# Rebuilding a Two-Helix Binder for a TonB-Family Protein, One Mutation at a Time

The target is an energy transducer TonB family protein from Pseudomonas, possibly a single domain of it. TonB proteins help power transport across the bacterial outer membrane.

Target sequence: RRPPAARNGMSVEVMIEMLPDGTITNASVSRSSGDKPFDSSAVAAVRNVGRIPEMQQLPRATFDSLYRQRRIIFKPEDLSL

The starting design is a small protein with a short N-terminal loop followed by two helices.

Starting binder: MRPIEDFSPSELREEIRAARPGARSIIRYVERRGLADTRKGRTLLAIARNFLDFAAELEREYRRQLAQ

In silico complex, binder last:
């Protein structure tokens, strides 16, 4: 159980790797939140997405330079319903 | 990736222009399909927000360089 105060202001950084068609090929923690269960839930959420087809709208050079690998910052509210 | 401070103003402008439409398409997809109340949809919205936040960071750096 995470403390309520730890939920407020905490974040995890997940490094996402993709193919040009938007398929997510890797997701790993690049900066831990300090709460391993939250870190794990963020990685799992990215894996559940699986693919972001909208990456195909990017020019290939932009995809390769900026989006092939991206850090995504998640806060607890991003993953809760 | 290079530090964004090492990009030229024209490089920054081009990257900002390239990035925003894709992020907005993700948001529209989630909204049109009514997915915002699902785990997958909320994760996609978070990813799209991160892409837009990055574009805003590039824009702030662009403005900073022009003010020099």
């Amino acid at each position: 159980r995470r403390p309520p105060a730890a939920r407020n202001g905490m974040s995890v950084e997940v490094m996402i790797e993709m193919l040009p068609d938007g398929t997510i090929t890797n997701a790993s923690v690049s900066r831990s939140s300090g709460d391993k269960p939250f870190d794990s839930s963020a990685v799992a959420a990215v894996r559940n997405v699986g693919r972001i087809p909208e990456m195909q709208q990017l020019p290939r050079a932009t995809f390769d330079s900026l989006y092939r690998q991206r850090r995504i910052i998640f806060k607890p509210e991003d993953l809760s319903l | 990736m290079r530090p964004i401070e090492d990009f030229s103003p024209s490089e920054l402008r081009e990257e900002i222009r390239a990035a925003r439409p894709g992020a907005r398409s993700i948001i529209r997809y989630v909204e049109r399909r009514g997915l915002a109340d699902t785990r997958k949809g909320r994760t996609l919205l978070a990813i799209a927000r991160n892409f837009l936040d990055f574009a805003a960071e590039l824009e702030r750096e662009y403005r900073r360089q022009l003010a020099q």

All structures and binding outcomes here come from a prediction model; nothing was measured in an assay.

In the starting model, the binder's N-terminal loop and the first part of helix 1 sit over the target's helical stretch around T62, L66 and Y67. Binder M1 and F7 both rest on target L66, while E15 hydrogen-bonds to T62. Further along helix 1, S25 hydrogen-bonds to Q57 and I26 lies against I52 and E54. Helix 2 supplies a greasy stripe, with T43, L44, I47, F51 and F54 covering target residues such as V49, I72 and L66. Polar contacts surround it: N50 hydrogen-bonds to the backbone of I73, and R49 pairs with D78.

Each candidate below is compared with the parent, meaning the best design so far.

## M1Q/A18W

The M1Q/A18W variant looks like a better binder than the parent, by prediction. M1, in the N-terminal loop, had only a hydrophobic contact with target L66. Q1 kept that contact, added S65, and hydrogen-bonded to the backbone of S65, L66 and Q69. At position 18 in helix 1, alanine had touched P59 and T62; the larger tryptophan touched only P59. The polar glutamine suits exposed backbone groups, which may have helped, but the two mutations were not separated. Both were carried forward into the new parent.

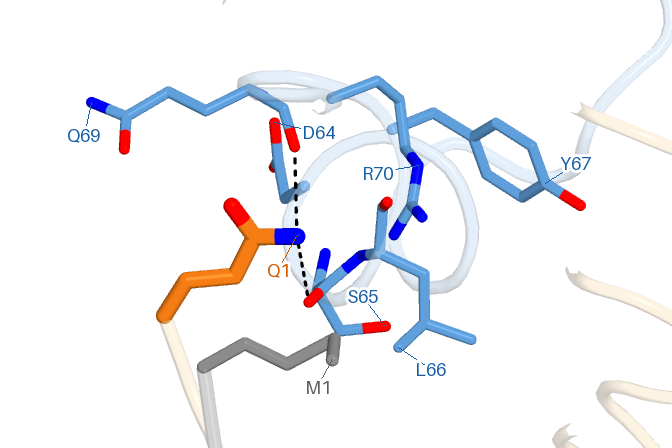
M1Q in close-up, with the old side chain in gray, the new one in orange and target residues D64, S65, L66, Y67, Q69 and R70 in blue. Only one of the repeated predictions is pictured each time, with dashes for its possible hydrogen bonds; the text follows the consensus of the predictions, so the two can differ.

## N50D/F54W

With N50D/F54W in place, the binder is predicted to underperform the parent by a wide margin. Both positions are in helix 2. N50 had packed against target I72 and I73 and hydrogen-bonded to the backbone of I73. D50 kept that hydrogen bond and gained a salt bridge with target R2, but lost its packing on I73. F54 had rested on L66, Y67 and R70; W54 left all three and lay against target R2 instead. Giving up that largely hydrophobic patch is a plausible cause, though the pair cannot be untangled. The parent stayed as it was.

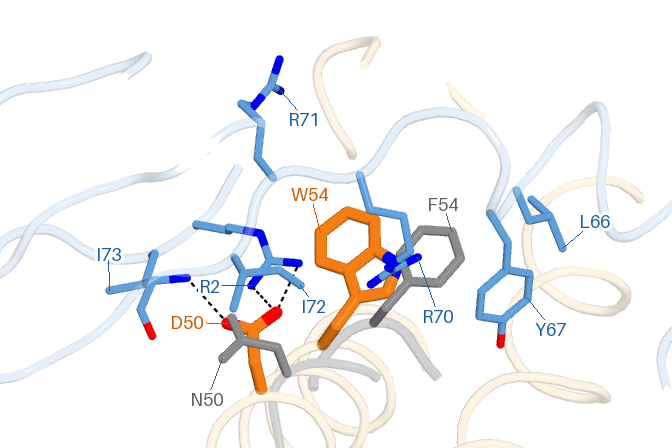
N50D and F54W in close-up, with target residues R2, L66, Y67, R70, R71, I72 and I73.

## W18L

Mutant W18L; predicted target binding enhanced. This revisited position 18 in helix 1, where the parent's tryptophan touched only target P59. Leucine covered both P59 and T62. Nearby, Q1 added contact with Q69 and a hydrogen bond to the backbone of R68, and the backbone of binder R2 bonded to the backbone of S65. A medium-sized hydrophobic side chain probably fits this spot better than a bulky aromatic one. L18 became part of the parent.

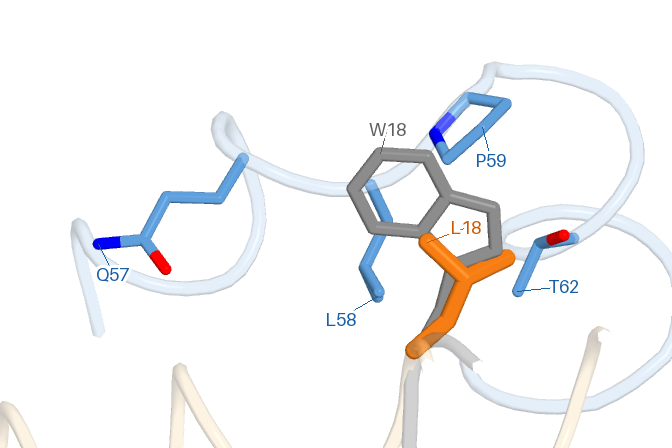
W18L in close-up, with target residues Q57, L58, P59 and T62.

## I26L

The binder bearing I26L was predicted to perform like the parent. I26, in helix 1, rested against target E54. L26 kept that contact and reached I52 as well. The two side chains are similar in size and equally greasy, so a near-tie is unsurprising, and the extra contact brought no visible gain. The parent kept its isoleucine.

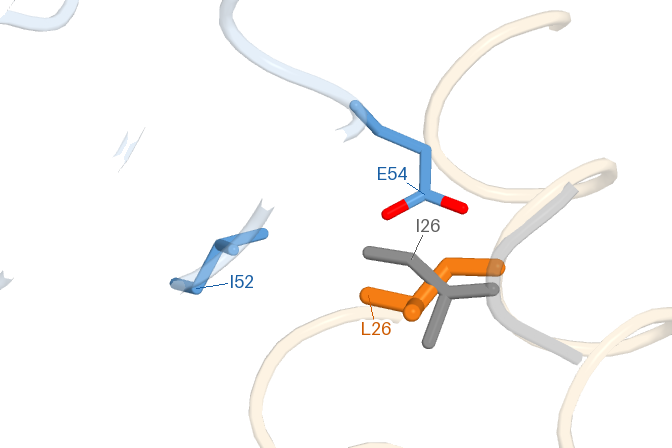
I26L in close-up, with target residues I52 and E54.

## R2Y

The R2Y variant looks like a far worse binder than the parent, again by prediction. R2 sits in the N-terminal loop, and its contribution to the interface was a hydrogen bond between its own backbone and that of target S65. Y2 laid its ring on S65, but the backbone bond vanished. Neighboring Q1 also lost its packing on S65 and L66 and its hydrogen bond to the backbone of R68. The likeliest reading is that tyrosine disturbed the placement of the whole loop. Arginine was retained.

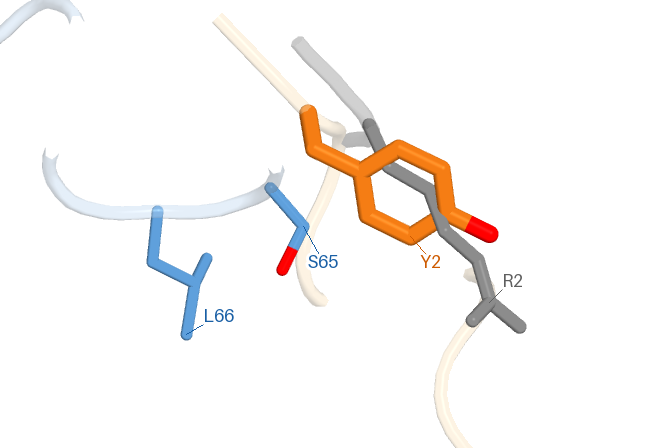
R2Y in close-up, with target residues S65 and L66.

## L18Q

With L18Q in place, the binder appears, in the model, to underperform the parent by a large margin. L18 had covered P59 and T62; Q18 kept only P59. The loop suffered too, with Q1 losing its hydrogen bond to the backbone of R68 and R2 losing its backbone bond with S65. A new contact between binder R42 and target S80 did not make up for this. Glutamine is about as long as leucine but polar, so the penalty probably reflects lost hydrophobic character. L18 remained in the parent.

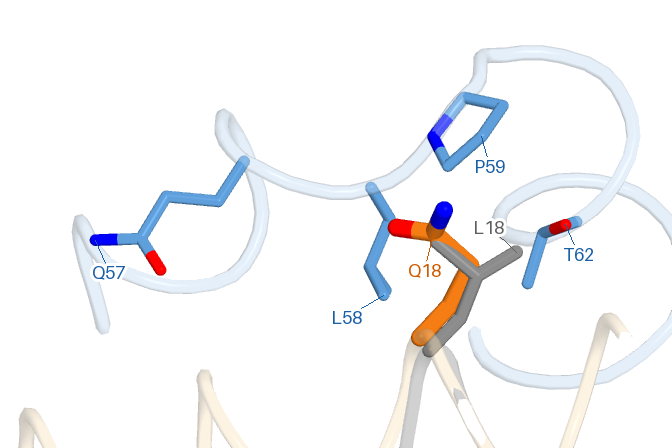
L18Q in close-up, with target residues Q57, L58, P59 and T62.

## R2H

Mutant R2H; predicted target binding strongly diminished. Histidine at this loop position made only marginal contact with target S65, and the backbone hydrogen bond between the two residues was gone. Q1 again lost its packing on S65 and L66 and its bond to the backbone of R68. As with tyrosine, the damage seems to lie in the loop's position rather than in any lost contact of the arginine side chain, which had none listed. The parent was unchanged.

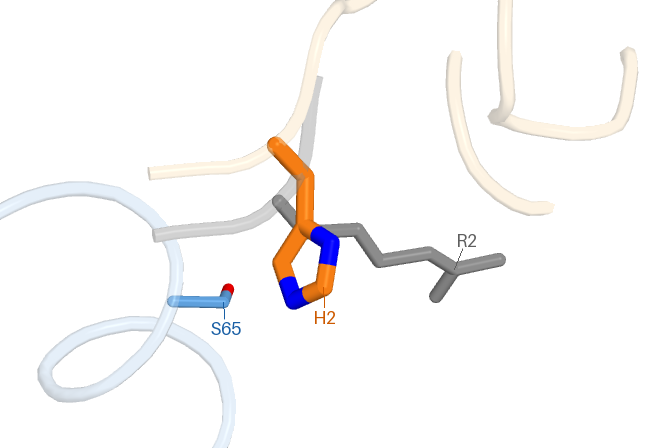
R2H in close-up, with target residue S65.

## G22L

The binder bearing G22L was predicted to outperform the parent. G22 lies in helix 1 and, having no side chain, only grazed target E54 and Q57. L22 filled the space, packing against E54, M55, Q57, L58 and Y67. Q1 also gained a hydrogen bond to the backbone of Y67. Burying a hydrophobic side chain among these residues is a reasonable explanation. L22 was carried into the new parent.

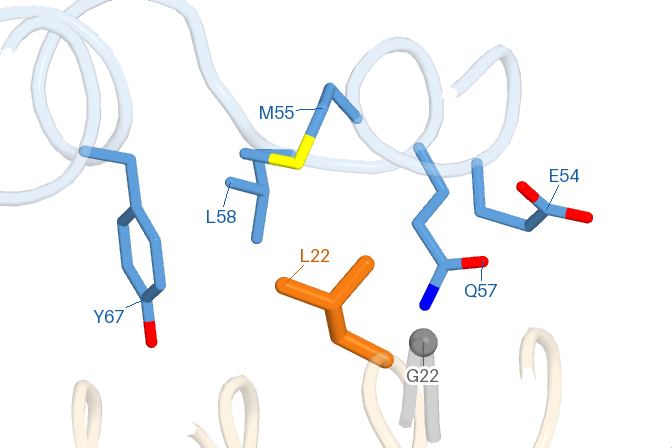
G22L in close-up, with target residues E54, M55, Q57, L58 and Y67.

## L22T/R39Y

The L22T/R39Y variant looks like neither a better nor a worse binder than the parent in the predictions. T22, smaller and more polar than leucine, kept only E54 of the five target residues L22 had covered. At the start of helix 2, R39 had been at the fringe of N48 and L81; Y39 packed on L81. The aromatic contact may have offset the loss in helix 1, but the paired test cannot show that. The parent kept L22 and R39.

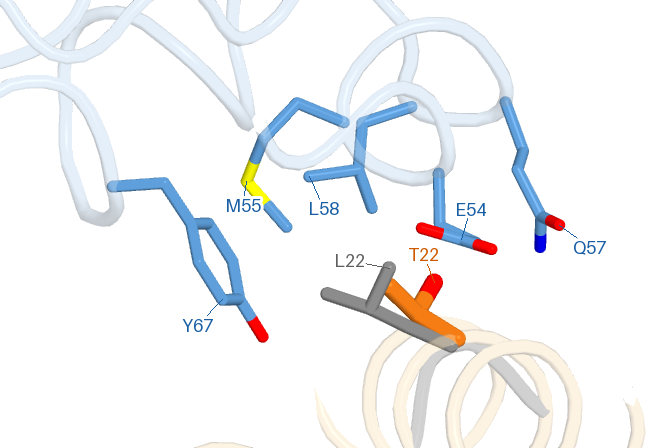
L22T in close-up, with target residues E54, M55, Q57, L58 and Y67.

## N50P

With N50P in place, the binder is predicted to underperform the parent. N50, in helix 2, had packed on I72 and I73 and hydrogen-bonded to the backbone of I73. Proline retained only the I72 contact. R49 lost its own hydrogen bond to the backbone of I73, and F54 came away from R70. A few neighbors found new contacts: T43 on V46, I47 on I16 and F51 on R70. Proline cannot make the side-chain hydrogen bond and fits poorly within a helix, so either effect could be responsible. Asparagine stayed.

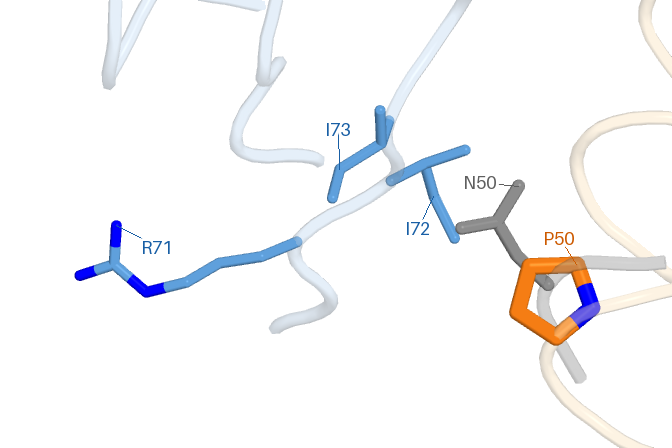
N50P in close-up, with target residues R71, I72 and I73.

## Y29H

Mutant Y29H; predicted target binding preserved. Y29, in helix 1, was only at the edge of target E54. H29 packed on P53 and E54 and hydrogen-bonded to E54. These additions look favorable on paper, yet produced no predicted benefit, and the contacts do not explain why. The parent kept its tyrosine.

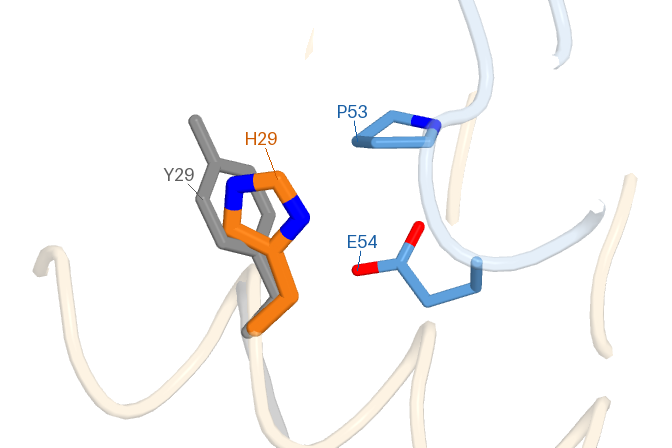
Y29H in close-up, with target residues P53 and E54.

## P21A/R39D

The binder bearing P21A/R39D was predicted to perform like the parent. P21, in helix 1, lay at the margin of target Q57, as did A21. In helix 2, D39 replaced a positive charge with a negative one but stayed just as peripheral to N48 and L81. S25 gained contact with E54, while L22 lost Q57 and L58. With neither mutated side chain well engaged, a small net effect is plausible. Neither mutation was kept.

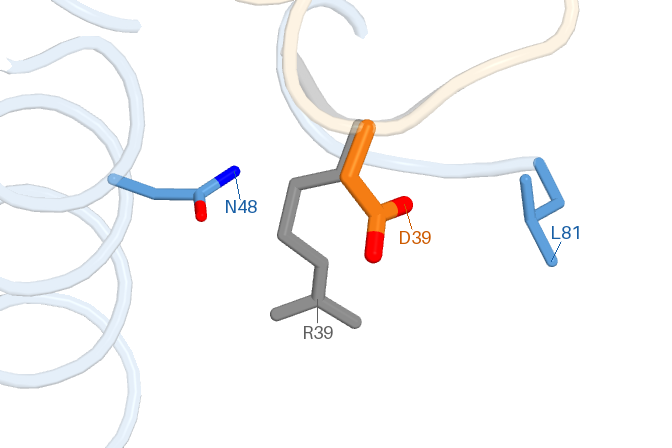
R39D in close-up, with target residues N48 and L81.

## D37N

The D37N variant looks like neither a better nor a worse binder than the parent, as modeled. D37 sits in the loop between the helices, at the outskirts of target L81, and N37 sat there equally loosely. Removing the negative charge probably mattered little because no close partner was present. The parent retained aspartate.

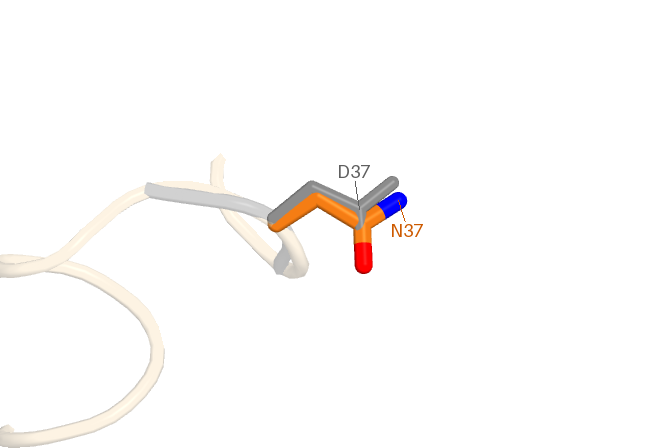
D37N in close-up, with no target residue near enough to be drawn.

## L44V

With L44V in place, the binder appears to match the parent in the predictions. L44, in helix 2, packed on target V49, and the slightly smaller V44 did the same. K40 picked up a contact with N48. Both side chains are hydrophobic, which probably is enough here. Leucine stayed.

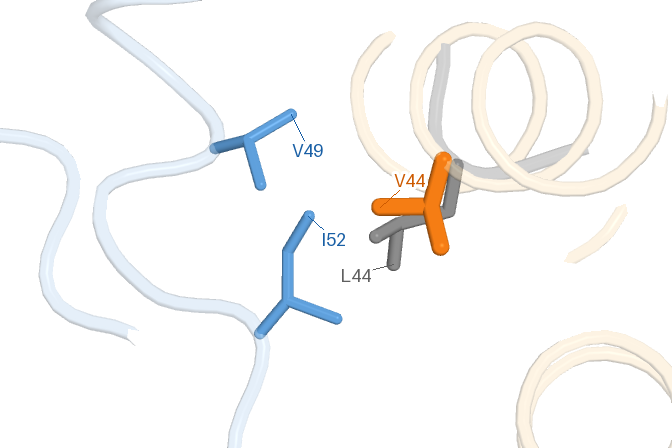
L44V in close-up, with target residues V49 and I52.

## I47L

Mutant I47L; predicted target binding preserved. I47, in helix 2, lay against target I52 and I72. L47 kept both and added V49, while L22 in helix 1 let go of Q57. Swapping one greasy side chain for another of the same size probably changed little overall. Isoleucine remained in the parent.

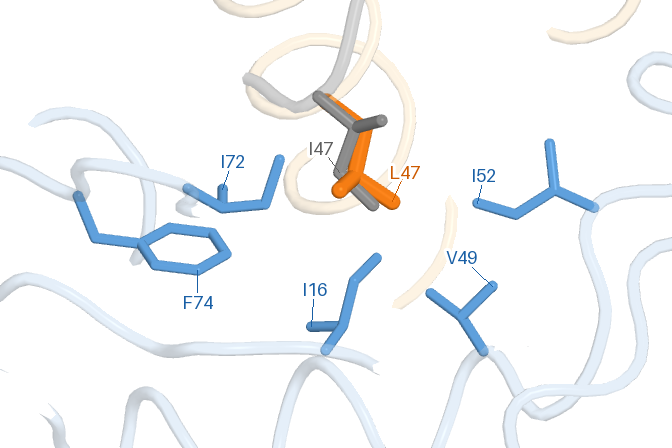
I47L in close-up, with target residues I16, V49, I52, I72 and F74.

## Y29R

The binder bearing Y29R was predicted to perform like the parent. In place of the tyrosine's marginal contact with target E54, R29 formed a salt bridge with that residue and packed on P53. L22 lost its contact with Q57. The opposite charges of arginine and glutamate suit each other, but the pairing brought no predicted gain, perhaps because such a bond is worth little at an exposed edge. Y29 stayed.

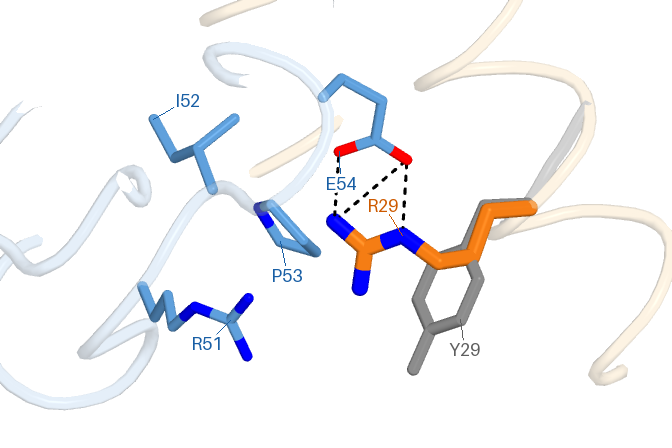
Y29R in close-up, with target residues R51, I52, P53 and E54.

## R42Q

The R42Q variant looks, by prediction, like neither a better nor a worse binder than the parent. R42, in helix 2, had hydrogen-bonded to the backbone of target S80 and packed on L81. Q42 gave up both and only skimmed E77 and D78. The arginine's contacts therefore seem to contribute little, though the model does not reveal why. The parent kept R42.

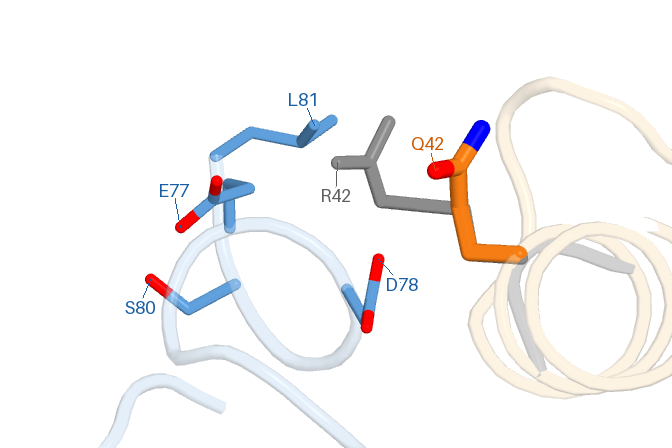
R42Q in close-up, with target residues E77, D78, S80 and L81.

## The final design

The best design is the parent that emerged from G22L. It differs from the starting binder by M1Q, A18L and G22L, and is predicted to bind far better.

Final binder: QRPIEDFSPSELREEIRLARPLARSIIRYVERRGLADTRKGRTLLAIARNFLDFAAELEREYRRQLAQ

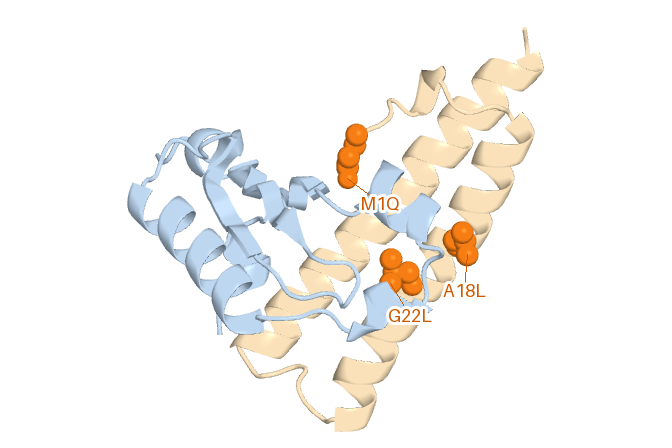
The whole final complex, with the target in pale blue, the binder in pale orange and the side chains that differ from the start as orange spheres.

## What this target wants from a binder

The predictions favor a snug hydrophobic seam along helix 1. Position 18 is the clearest case: leucine, facing target P59 and T62, was predicted to beat both tryptophan and glutamine, so the side chain should be greasy but not bulky. At position 22, leucine improved on glycine by filling space among E54, M55, Q57, L58 and Y67. Threonine tied with it, but only alongside R39Y, so the need for leucine itself is less certain.

The N-terminal loop appears to need careful placement. Glutamine at position 1 can reach the target backbone around S65 to Q69, although its benefit was never tested apart from A18W. Keeping arginine at position 2 is favored, since tyrosine and histidine both cost the loop its backbone bond to S65 and were predicted to be far worse.

On helix 2, the predictions support asparagine at position 50, where it hydrogen-bonds to the backbone of I73, and they disfavor proline there. Aspartate at 50 and tryptophan at 54 are best avoided as a pair; which did the harm is unknown. Positions 44 and 47, like 26 on helix 1, need a hydrophobic side chain in every version tried, but tolerated exchanges among leucine, isoleucine or valine.

The edges offered less. Changes at 29, 37 and 42 left predicted binding about level, even when they created or removed a polar contact, and the paired tests involving 39 did the same. For this target, the predictions favor filling the central hydrophobic surface and holding the N-terminal loop in place over adding charged contacts at the rim.